# A nanobody against an Acetobacter OmpA-like domain

Our target was an OmpA-like domain-containing protein from Acetobacter.

Target sequence: MAFHFVPQSDQLSSGQEGELDKIVRKRPNGPLVIRGFGDAASLSAQDQSDAVRLGLLRAKRLASELSKRGVPAPTITVRSDAFGTGAKVIVP

Starting nanobody, numbered sequentially like the target: QVQLQESGGGLVQAGGSLRLSCVASGRTLSNWIMVWFRQAPGKERKFVAAIYEGITTYAESVKGRFTISRDNAKNTVHLQMNSLKPEDTAVYYCHSQALYSPEDYWGKGTQVTVSS

The two are predicted to dock like this:
């Protein structure tokens, strides 16, 4: 399931609470994999460095939102990718 | 002052393995993102792998062949590189980055050369 963020931010775009609720309803105890994507704009080292950080922050944001809704933190695996936008929650 | 020092590079034949280490000094970086980048001649530095609090990520080109790991007690990060290819030839840089600020540090790099 894909999630959207404010550009260059770890702030979730509004209106996605229903998608979070669907995940929790179907997988209240995990396991889940979250891939955060970092909006890398170029191949420069600075852009890739910033993007790895942003991807991690986005994945952690979604993990936090799922944990608040009762998904156990140890059942959530977080990953980051520099290229791409948003994040994905994946049922393994 | 904070310094990152890479080691473990060298010359290896295709199909071989190397293990890189990056030791941090001057600050404990246990809560920081530790990253490996690499730079082939004439090209930009490219992301290889990152680790943060046990969370790992890999560039698609190295996934399944490289493993990043971290020893917080020794303030050290490692990159185990298996099934090496000539395309992996590059200078490998260790990088550390704060999660919630733009503060970062770079190592000086270590050369890896994979012969066919």
């Amino acid at each position: 399931m894909a999630f959207h963020f404010v550009p260059q931010s770890d702030q979730l775009s509004s209106g996605q609470e229903g998608e979070l609720d669907k995940i929790v309803r179907k997988r209240p105890n995990g396991p889940l994999v979250i891939r955060g994507f970092g909006d890398a704009a170029s191949l420069s080292a600075q852009d890739q460095s910033d993007a790895v950080r942003l991807g991690l922050l986005r994945a952690k944001r979604l993990a936090s939102e799922l944990s608040k809704r009762g998904v156990p933190a140890p059942t959530i695996t977080v990953r980051s990718d520099a290229f791409g936008t948003g994040a994905k929650v994946i049922v393994p | 002052q904070v310094q990152l020092q890479e080691s473990g590079g060298g010359l290896v034949q295709a199909g071989g393995s190397l293990r890189l280490s990056c030791v941090a000094s001057g600050r404990t970086l246990s809560n920081w993102i530790m990253v490996w980048f690499r730079q082939a001649p004439g090209k930009e530095r490219k992301f290889v792998a990152a680790i943060y609090e046990g969370i790992t990520t890999y560039a698609e080109s190295v996934k399944g062949r490289f493993t990043i790991s971290r020893d917080n007690a020794k303030n050290t990060v490692h990159l185990q590189m298996n099934s090496l290819k000539p395309e992996d030839t590059a200078v490998y840089y260790c990088h550390s980055q704060a999660l919630y600020s733009p503060e970062d540090y770079w190592g000086k790099g270590t050369q890896v050369t994979v012969s066919s």

Every structure and binding outcome you will meet here was computed, and none was measured.

## The binder's CDR2 and CDR3 loops

We began with two mutations in the binder, Y52T and L99K. Y52, in CDR2, lay against the target's L56 and K60. L99, in CDR3, touched the target's L57 and K60 and hydrogen-bonded through its backbone to R53. The mutant's affinity was estimated to be lower than that of the starting design, which remained our incumbent, the best design so far.

No reliable pose emerged, so we had no new contacts to inspect. A lysine near the target's R53 and K60 may have been repelled, but shrinking the tyrosine could also have mattered.

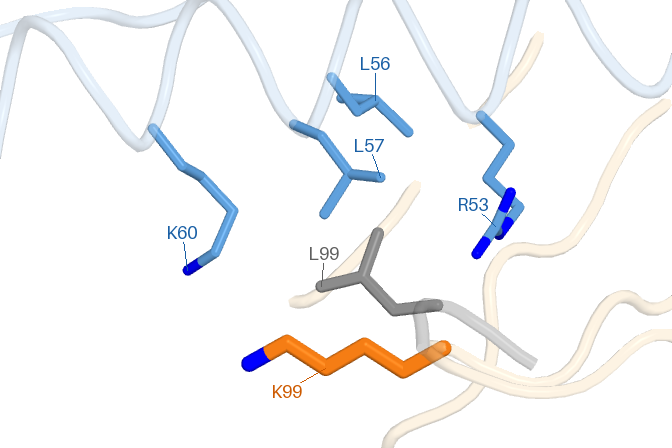
L99K laid onto the earlier design's pose near the target's R53, L56, L57 and K60, with the old side chain gray, the new one orange and target residues blue. In every panel, a dashed line is a polar contact in that particular model; the text follows the consensus of the predictions, so the two can differ.

Next came T57L and D104N. The binder's T57, in CDR2, rested on the target's S80 and hydrogen-bonded to its backbone, while D104, in CDR3, had no steady partner. Benchmarked against the incumbent, this mutant ranked higher for predicted binding, and both mutations were carried forward.

The leucine still lay on S80, without the hydrogen bond, and N104 just brushed the target's Q46. The binder's Q97 also lost its bond to the backbone of the target's S49. A larger nonpolar side chain may have suited the spot beside S80, or removing a negative charge may have helped. This pair could not tell us which.

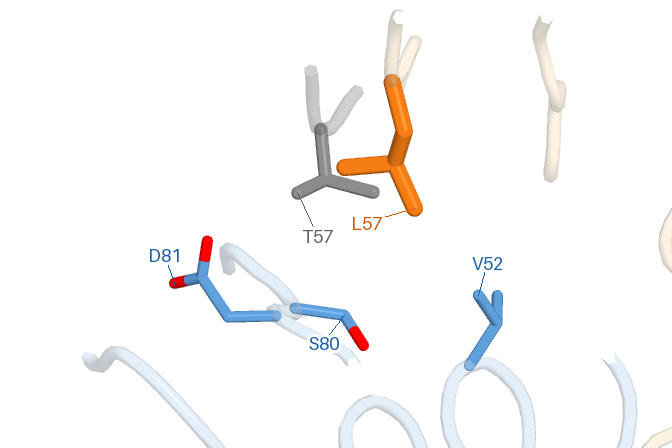
T57L beside the target's V52, S80 and D81.

Then we returned to the binder's L99, the leucine against the target's L57 and K60, with the single mutation L99R. The interaction with the target was predicted to be weakened, and the incumbent stayed.

The model could not place this mutant with confidence. Notice that a positive side chain had now appeared here twice, this time alone. The natural inference was that it sat poorly between the target's positive R53 and K60.

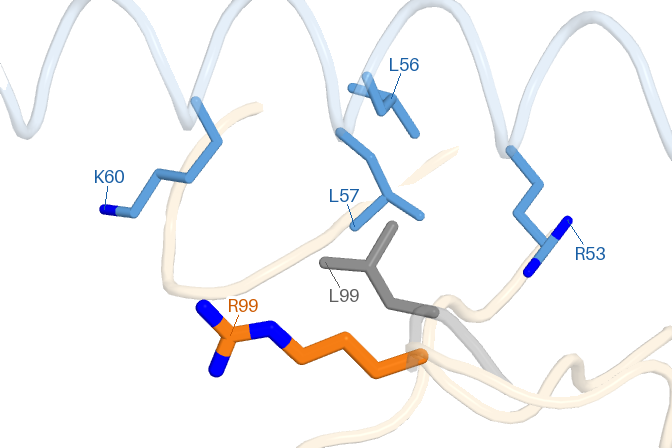
L99R with the target's R53, L56, L57 and K60.

The binder's I55, in CDR2, touched both L56 on the target's helix and V78 on its strand. With I55L in place, the binder was expected to roughly match the incumbent, so we kept the isoleucine.

The leucine held on to V78 and let go of L56. These side chains have the same size and nonpolar character, and their different branching apparently mattered little.

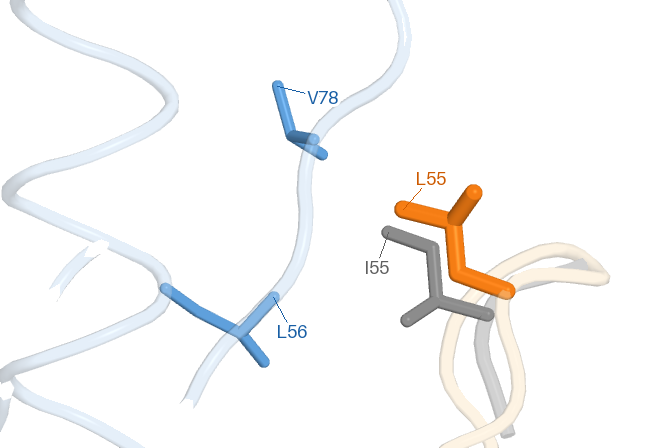
I55L near the target's L56 and V78.

Now consider Y52D with L99E, which put acids in place of two binder residues that leaned on the target's K60. The predicted verdict was an essentially equivalent binder, and neither mutation was kept.

Both acids formed salt bridges with K60. E99 retained the backbone bond to R53 and the contact with the target's L57. D52 no longer reached the target's L56, although the binder's L57 now did. Perhaps the salt bridges only repaid the lost packing and the cost of drawing charged groups out of water.

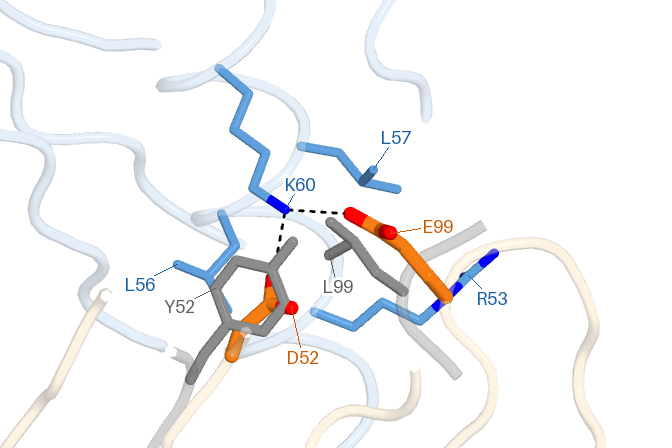
L99E and Y52D with the target's R53, L56, L57 and K60.

The following mutant combined Y52F with S101Q. The first mutation removed the hydroxyl from the ring lying on L56 and K60. The second replaced a CDR3 serine whose backbone hydrogen-bonded to the target's R53. Affinity was estimated to be close to that of the incumbent, which stayed.

F52 touched only K60, and Q101 merely grazed R53, while the binder's E53 gained a salt bridge to K60. The tyrosine hydroxyl seemed dispensable, though losses and gains may have cancelled.

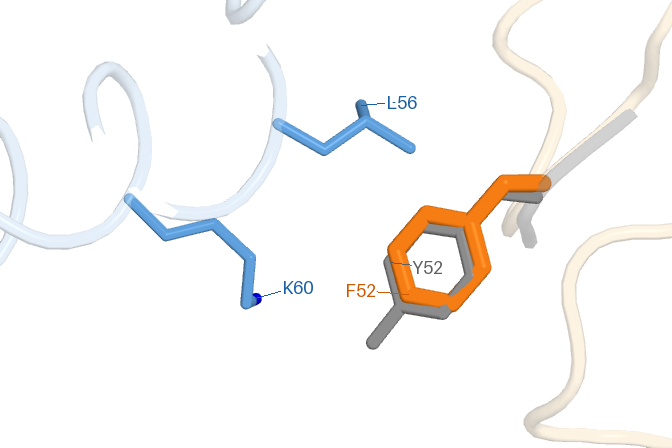
Y52F beside the target's L56 and K60.

## CDR3 and the target's helix

We then looked at L57N with Y100S. Keep the two chains apart here: the binder's L57 rested on the target's S80, whereas the binder's Y100, in CDR3, rested on the target's own L57. Set against the incumbent, the mutant ranked lower for predicted binding and was dropped.

It gave no dependable pose. Both mutations traded a hydrophobic surface for a small polar group, so lost packing was plausible, but we could not divide the blame.

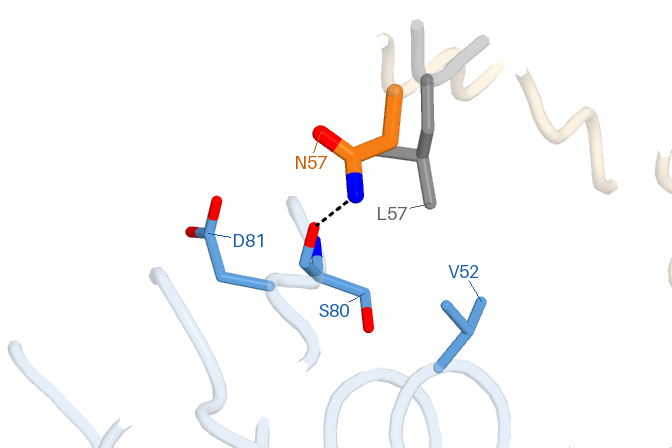
L57N near the target's V52, S80 and D81.

Staying in CDR3, we came to Q97E with Y100F. The binder's Q97 hydrogen-bonded to the target's S49 and lay against R53, and Y100 again had the target's L57 as its partner. The modelled interaction was greatly weakened, and the incumbent stood.

These look like modest changes, yet no convincing pose was found. Glutamate cannot donate a hydrogen bond as glutamine does, and it may have brought a negative charge near the target's D50. The missing tyrosine hydroxyl might have contributed too.

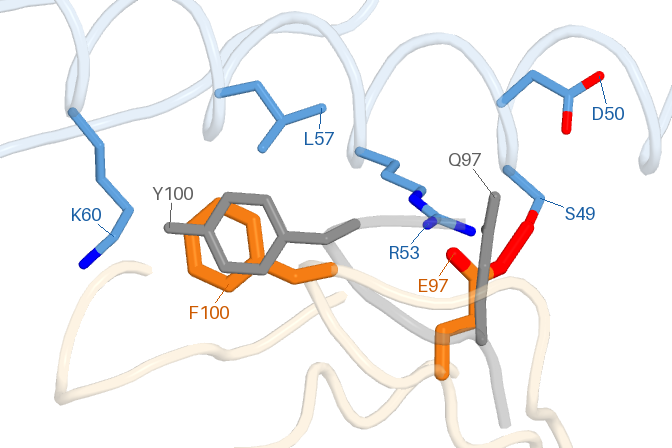
Q97E and Y100F with the target's S49, D50, R53, L57 and K60.

What about L99P? The binder's leucine, you will recall, touched the target's L57 and K60 and bonded through its backbone to R53. With proline in place, the binder was predicted to perform about as well as the incumbent, and the leucine was retained.

P99 kept the backbone bond but lost both side-chain contacts. The binder's A98 and S101 lost their backbone bonds to R53, and its I33 left L56. In exchange, the binder's Y52 reached the target's L57, and its E53 lay against K60 in a salt bridge. Neighbours seemed able to compensate, so position 99 apparently tolerated quite different side chains, provided they were not positive.

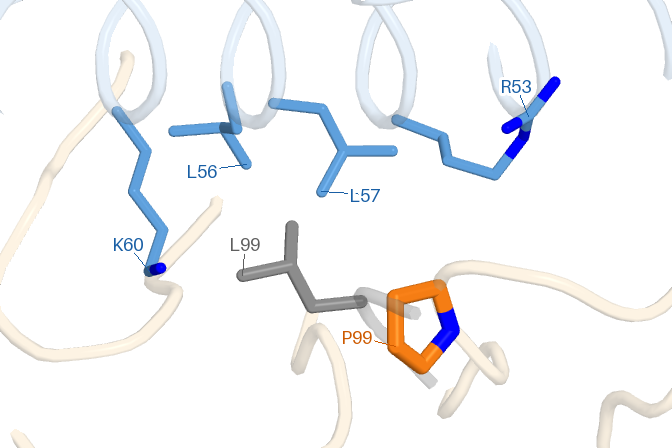
L99P with the target's R53, L56, L57 and K60.

## Around the target's L56 and L57

Y52Q came next, on its own, replacing the binder's ring on L56 and K60 with a flexible amide. The predicted verdict was an improved binder, and this mutant became the incumbent.

Q52 still lay against L56 and now hydrogen-bonded to K60. Glutamine probably suited this mixed surface because its carbon chain could cover the leucine while its tip accepted a bond from the lysine. The aspartate and phenylalanine we saw earlier had each engaged K60 but lost L56.

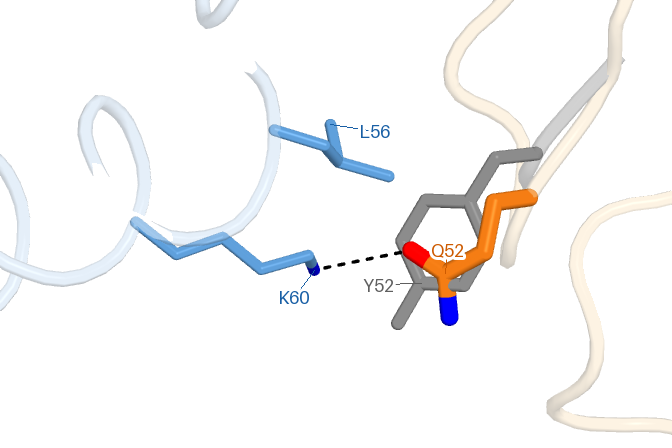
Y52Q beside the target's L56 and K60.

In CDR1, the binder's I33 was in contact with the target's R53 and L56. The I33V mutant's affinity was estimated to be lower than the incumbent's, so isoleucine stayed.

Valine still touched L56 but fell short of R53. Just one carbon had gone, which suggested that the extra reach toward the arginine was useful.

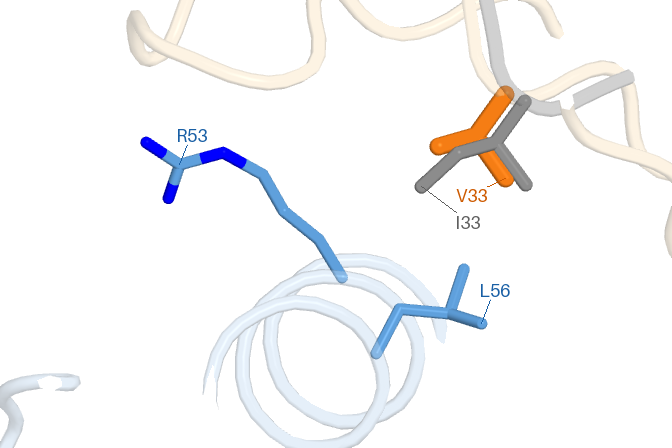
I33V near the target's R53 and L56.

We moved on to T28N with Y100R. The binder's T28, in CDR1, had no lasting contact, and Y100 lay on the target's L57. Compared with the incumbent, the mutant ranked about equally for predicted binding and was not carried forward.

N28 likewise found no partner. R100 only skimmed the target's D10, R53 and L57, while the binder's framework F47 gained a backbone hydrogen bond to the target's Q48. Tyrosine was evidently not essential at 100, which cautioned us against blaming that position alone for the earlier setbacks.

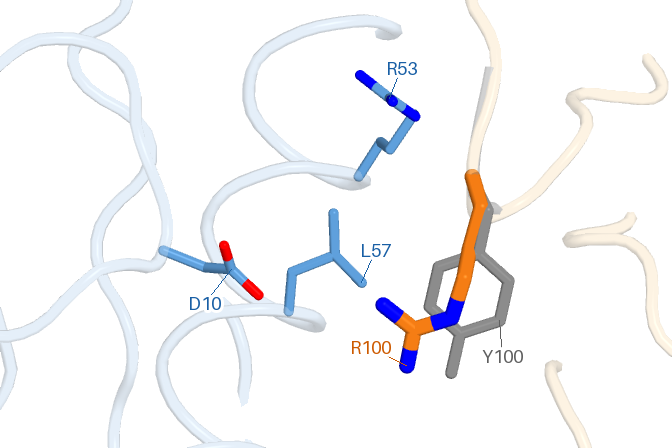
Y100R with the target's D10, R53 and L57.

## CDR2 and the target's strand

Then came L57F with S101R. In this incumbent the binder's L57 lay on the target's R79 and S80, and S101 made only glancing contact with R53. The interaction was predicted to be strengthened, and both mutations passed into a new incumbent.

F57 kept R79 and S80 and also reached V52, spanning the target's strand and helix. R101 still hardly touched R53. The binder's Q97 regained its bond to the backbone of S49 but left R53, and its F37 left the target's A45. The ring's wider coverage looked the likelier cause, though this pair alone could not establish that.

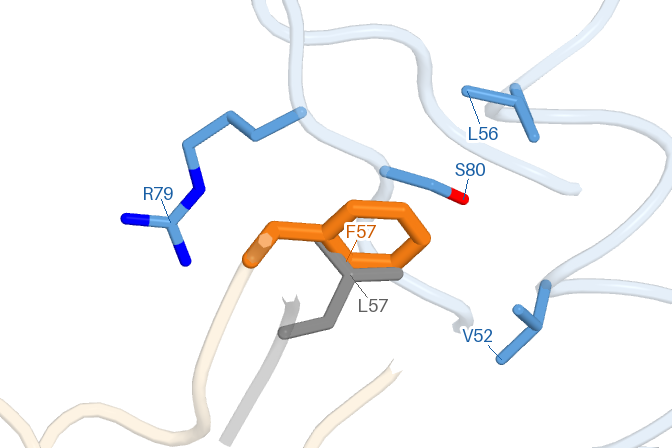
L57F with the target's V52, L56, R79 and S80.

The single mutation F57L took that ring away from V52, R79 and S80 while leaving the binder's R101. With leucine back in place, the binder was expected to underperform the incumbent, and phenylalanine was kept.

The leucine touched R79 and S80 but not V52. The binder's F37 returned to A45, and Q97 exchanged its bond to the S49 backbone for one to D50 and contact with R53. Here position 57 was isolated, so we could credit the phenylalanine, probably for reaching V52.

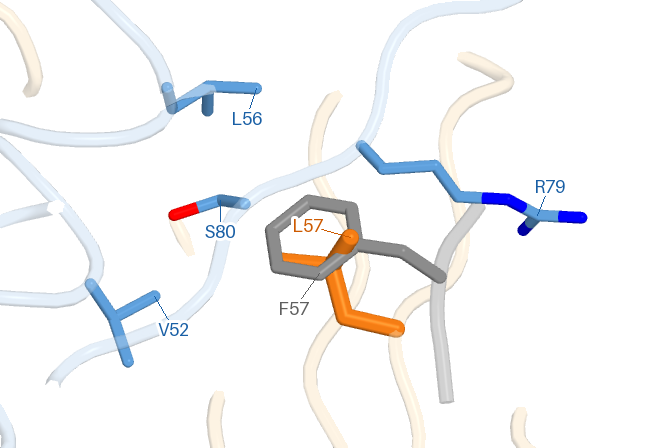
F57L with the target's V52, L56, R79 and S80.

The same F57L mutation was also paired with N31T, at a CDR1 position with no steady target contact. The predicted verdict was an impaired binder, and the incumbent was unchanged.

T31 found no partner either. The leucine again missed V52, while the binder's F37 and Q97 recovered their contacts with A45 and R53. Nothing suggested that the threonine made up for the missing ring.

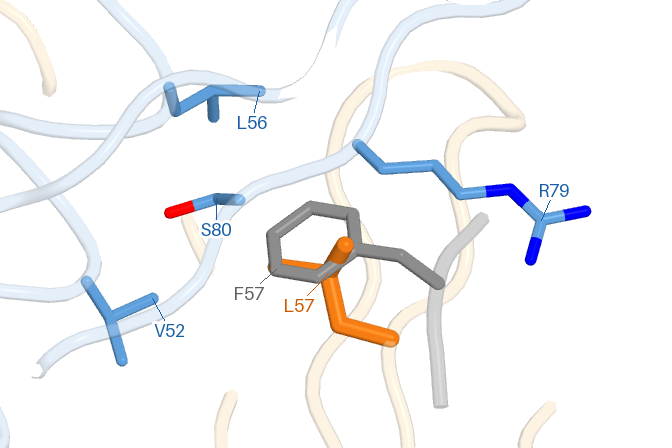
F57L, from the mutant also carrying N31T, near the target's V52, L56, R79 and S80.

Consider now I55S with N104R. The binder's I55 lay against the target's V78, and N104 lightly touched Q46. This mutant's affinity was estimated to be far lower than the incumbent's, and it was set aside.

S55 scarcely reached V78, and the binder's nearby F57 lost V52. R104 did form a salt bridge with the target's D50, and the binder's L99 gained contact with L56. Since leucine had been tolerated at 55, losing nonpolar bulk there was a reasonable explanation, although the arginine could have shared responsibility.

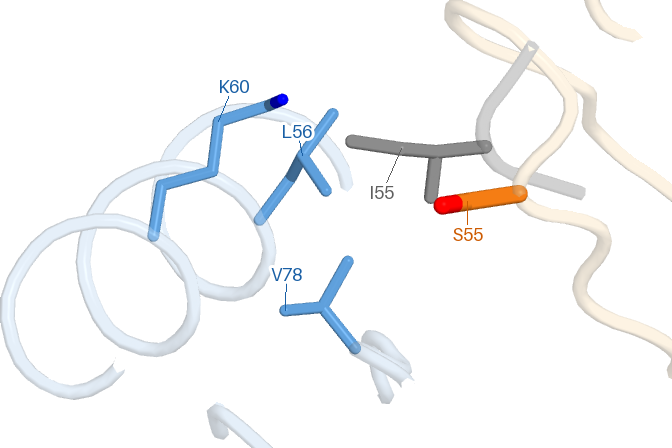
I55S with the target's L56, K60 and V78.

## The whole interface

The best design overall carried Y52Q, T57F, S101R and D104N. It ranked far above the starting nanobody for predicted binding, and its interface was modelled with moderate confidence.

Final sequence: QVQLQESGGGLVQAGGSLRLSCVASGRTLSNWIMVWFRQAPGKERKFVAAIQEGITFYAESVKGRFTISRDNAKNTVHLQMNSLKPEDTAVYYCHSQALYRPENYWGKGTQVTVSS

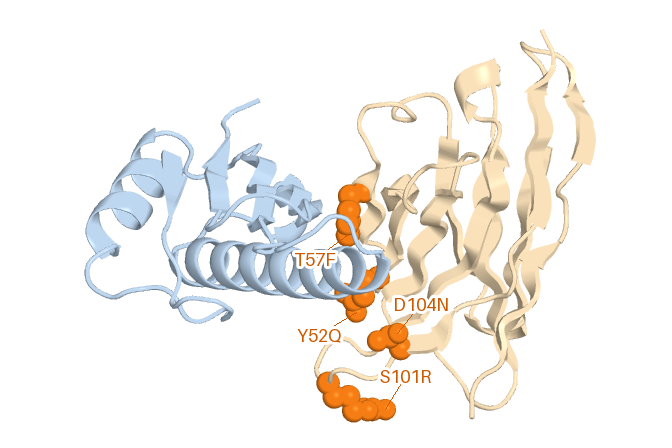
The final complex, with the target pale blue, the binder pale orange and the side chains that differ from the start as orange spheres.

So what did this target want? The predictions favored nonpolar coverage where its helix met its strand: phenylalanine at binder position 57 across V52, R79 and S80, isoleucine or leucine at 55 against V78, and isoleucine at 33 against R53 and L56. At 52 they favored glutamine, which could both touch L56 and hydrogen-bond to K60.

In CDR3, the favored design kept H95 and Q97 hydrogen-bonded to the target's S49, with L99 and Y100 on the target's L57. The framework residues F37, E44, R45, F47 and W106 met the target between L43 and V52, but were never varied. The separate contributions of the binder's R101 and N104 remained unknown.

The predictions argued against a positive side chain at 99 and against shrinking 33 or 57. Less firmly, because those mutations came in pairs, they discouraged a small polar residue at 55 and an acid at 97. They also gave no reason to trade packing for salt bridges, since no mutant that added one was predicted to beat its incumbent.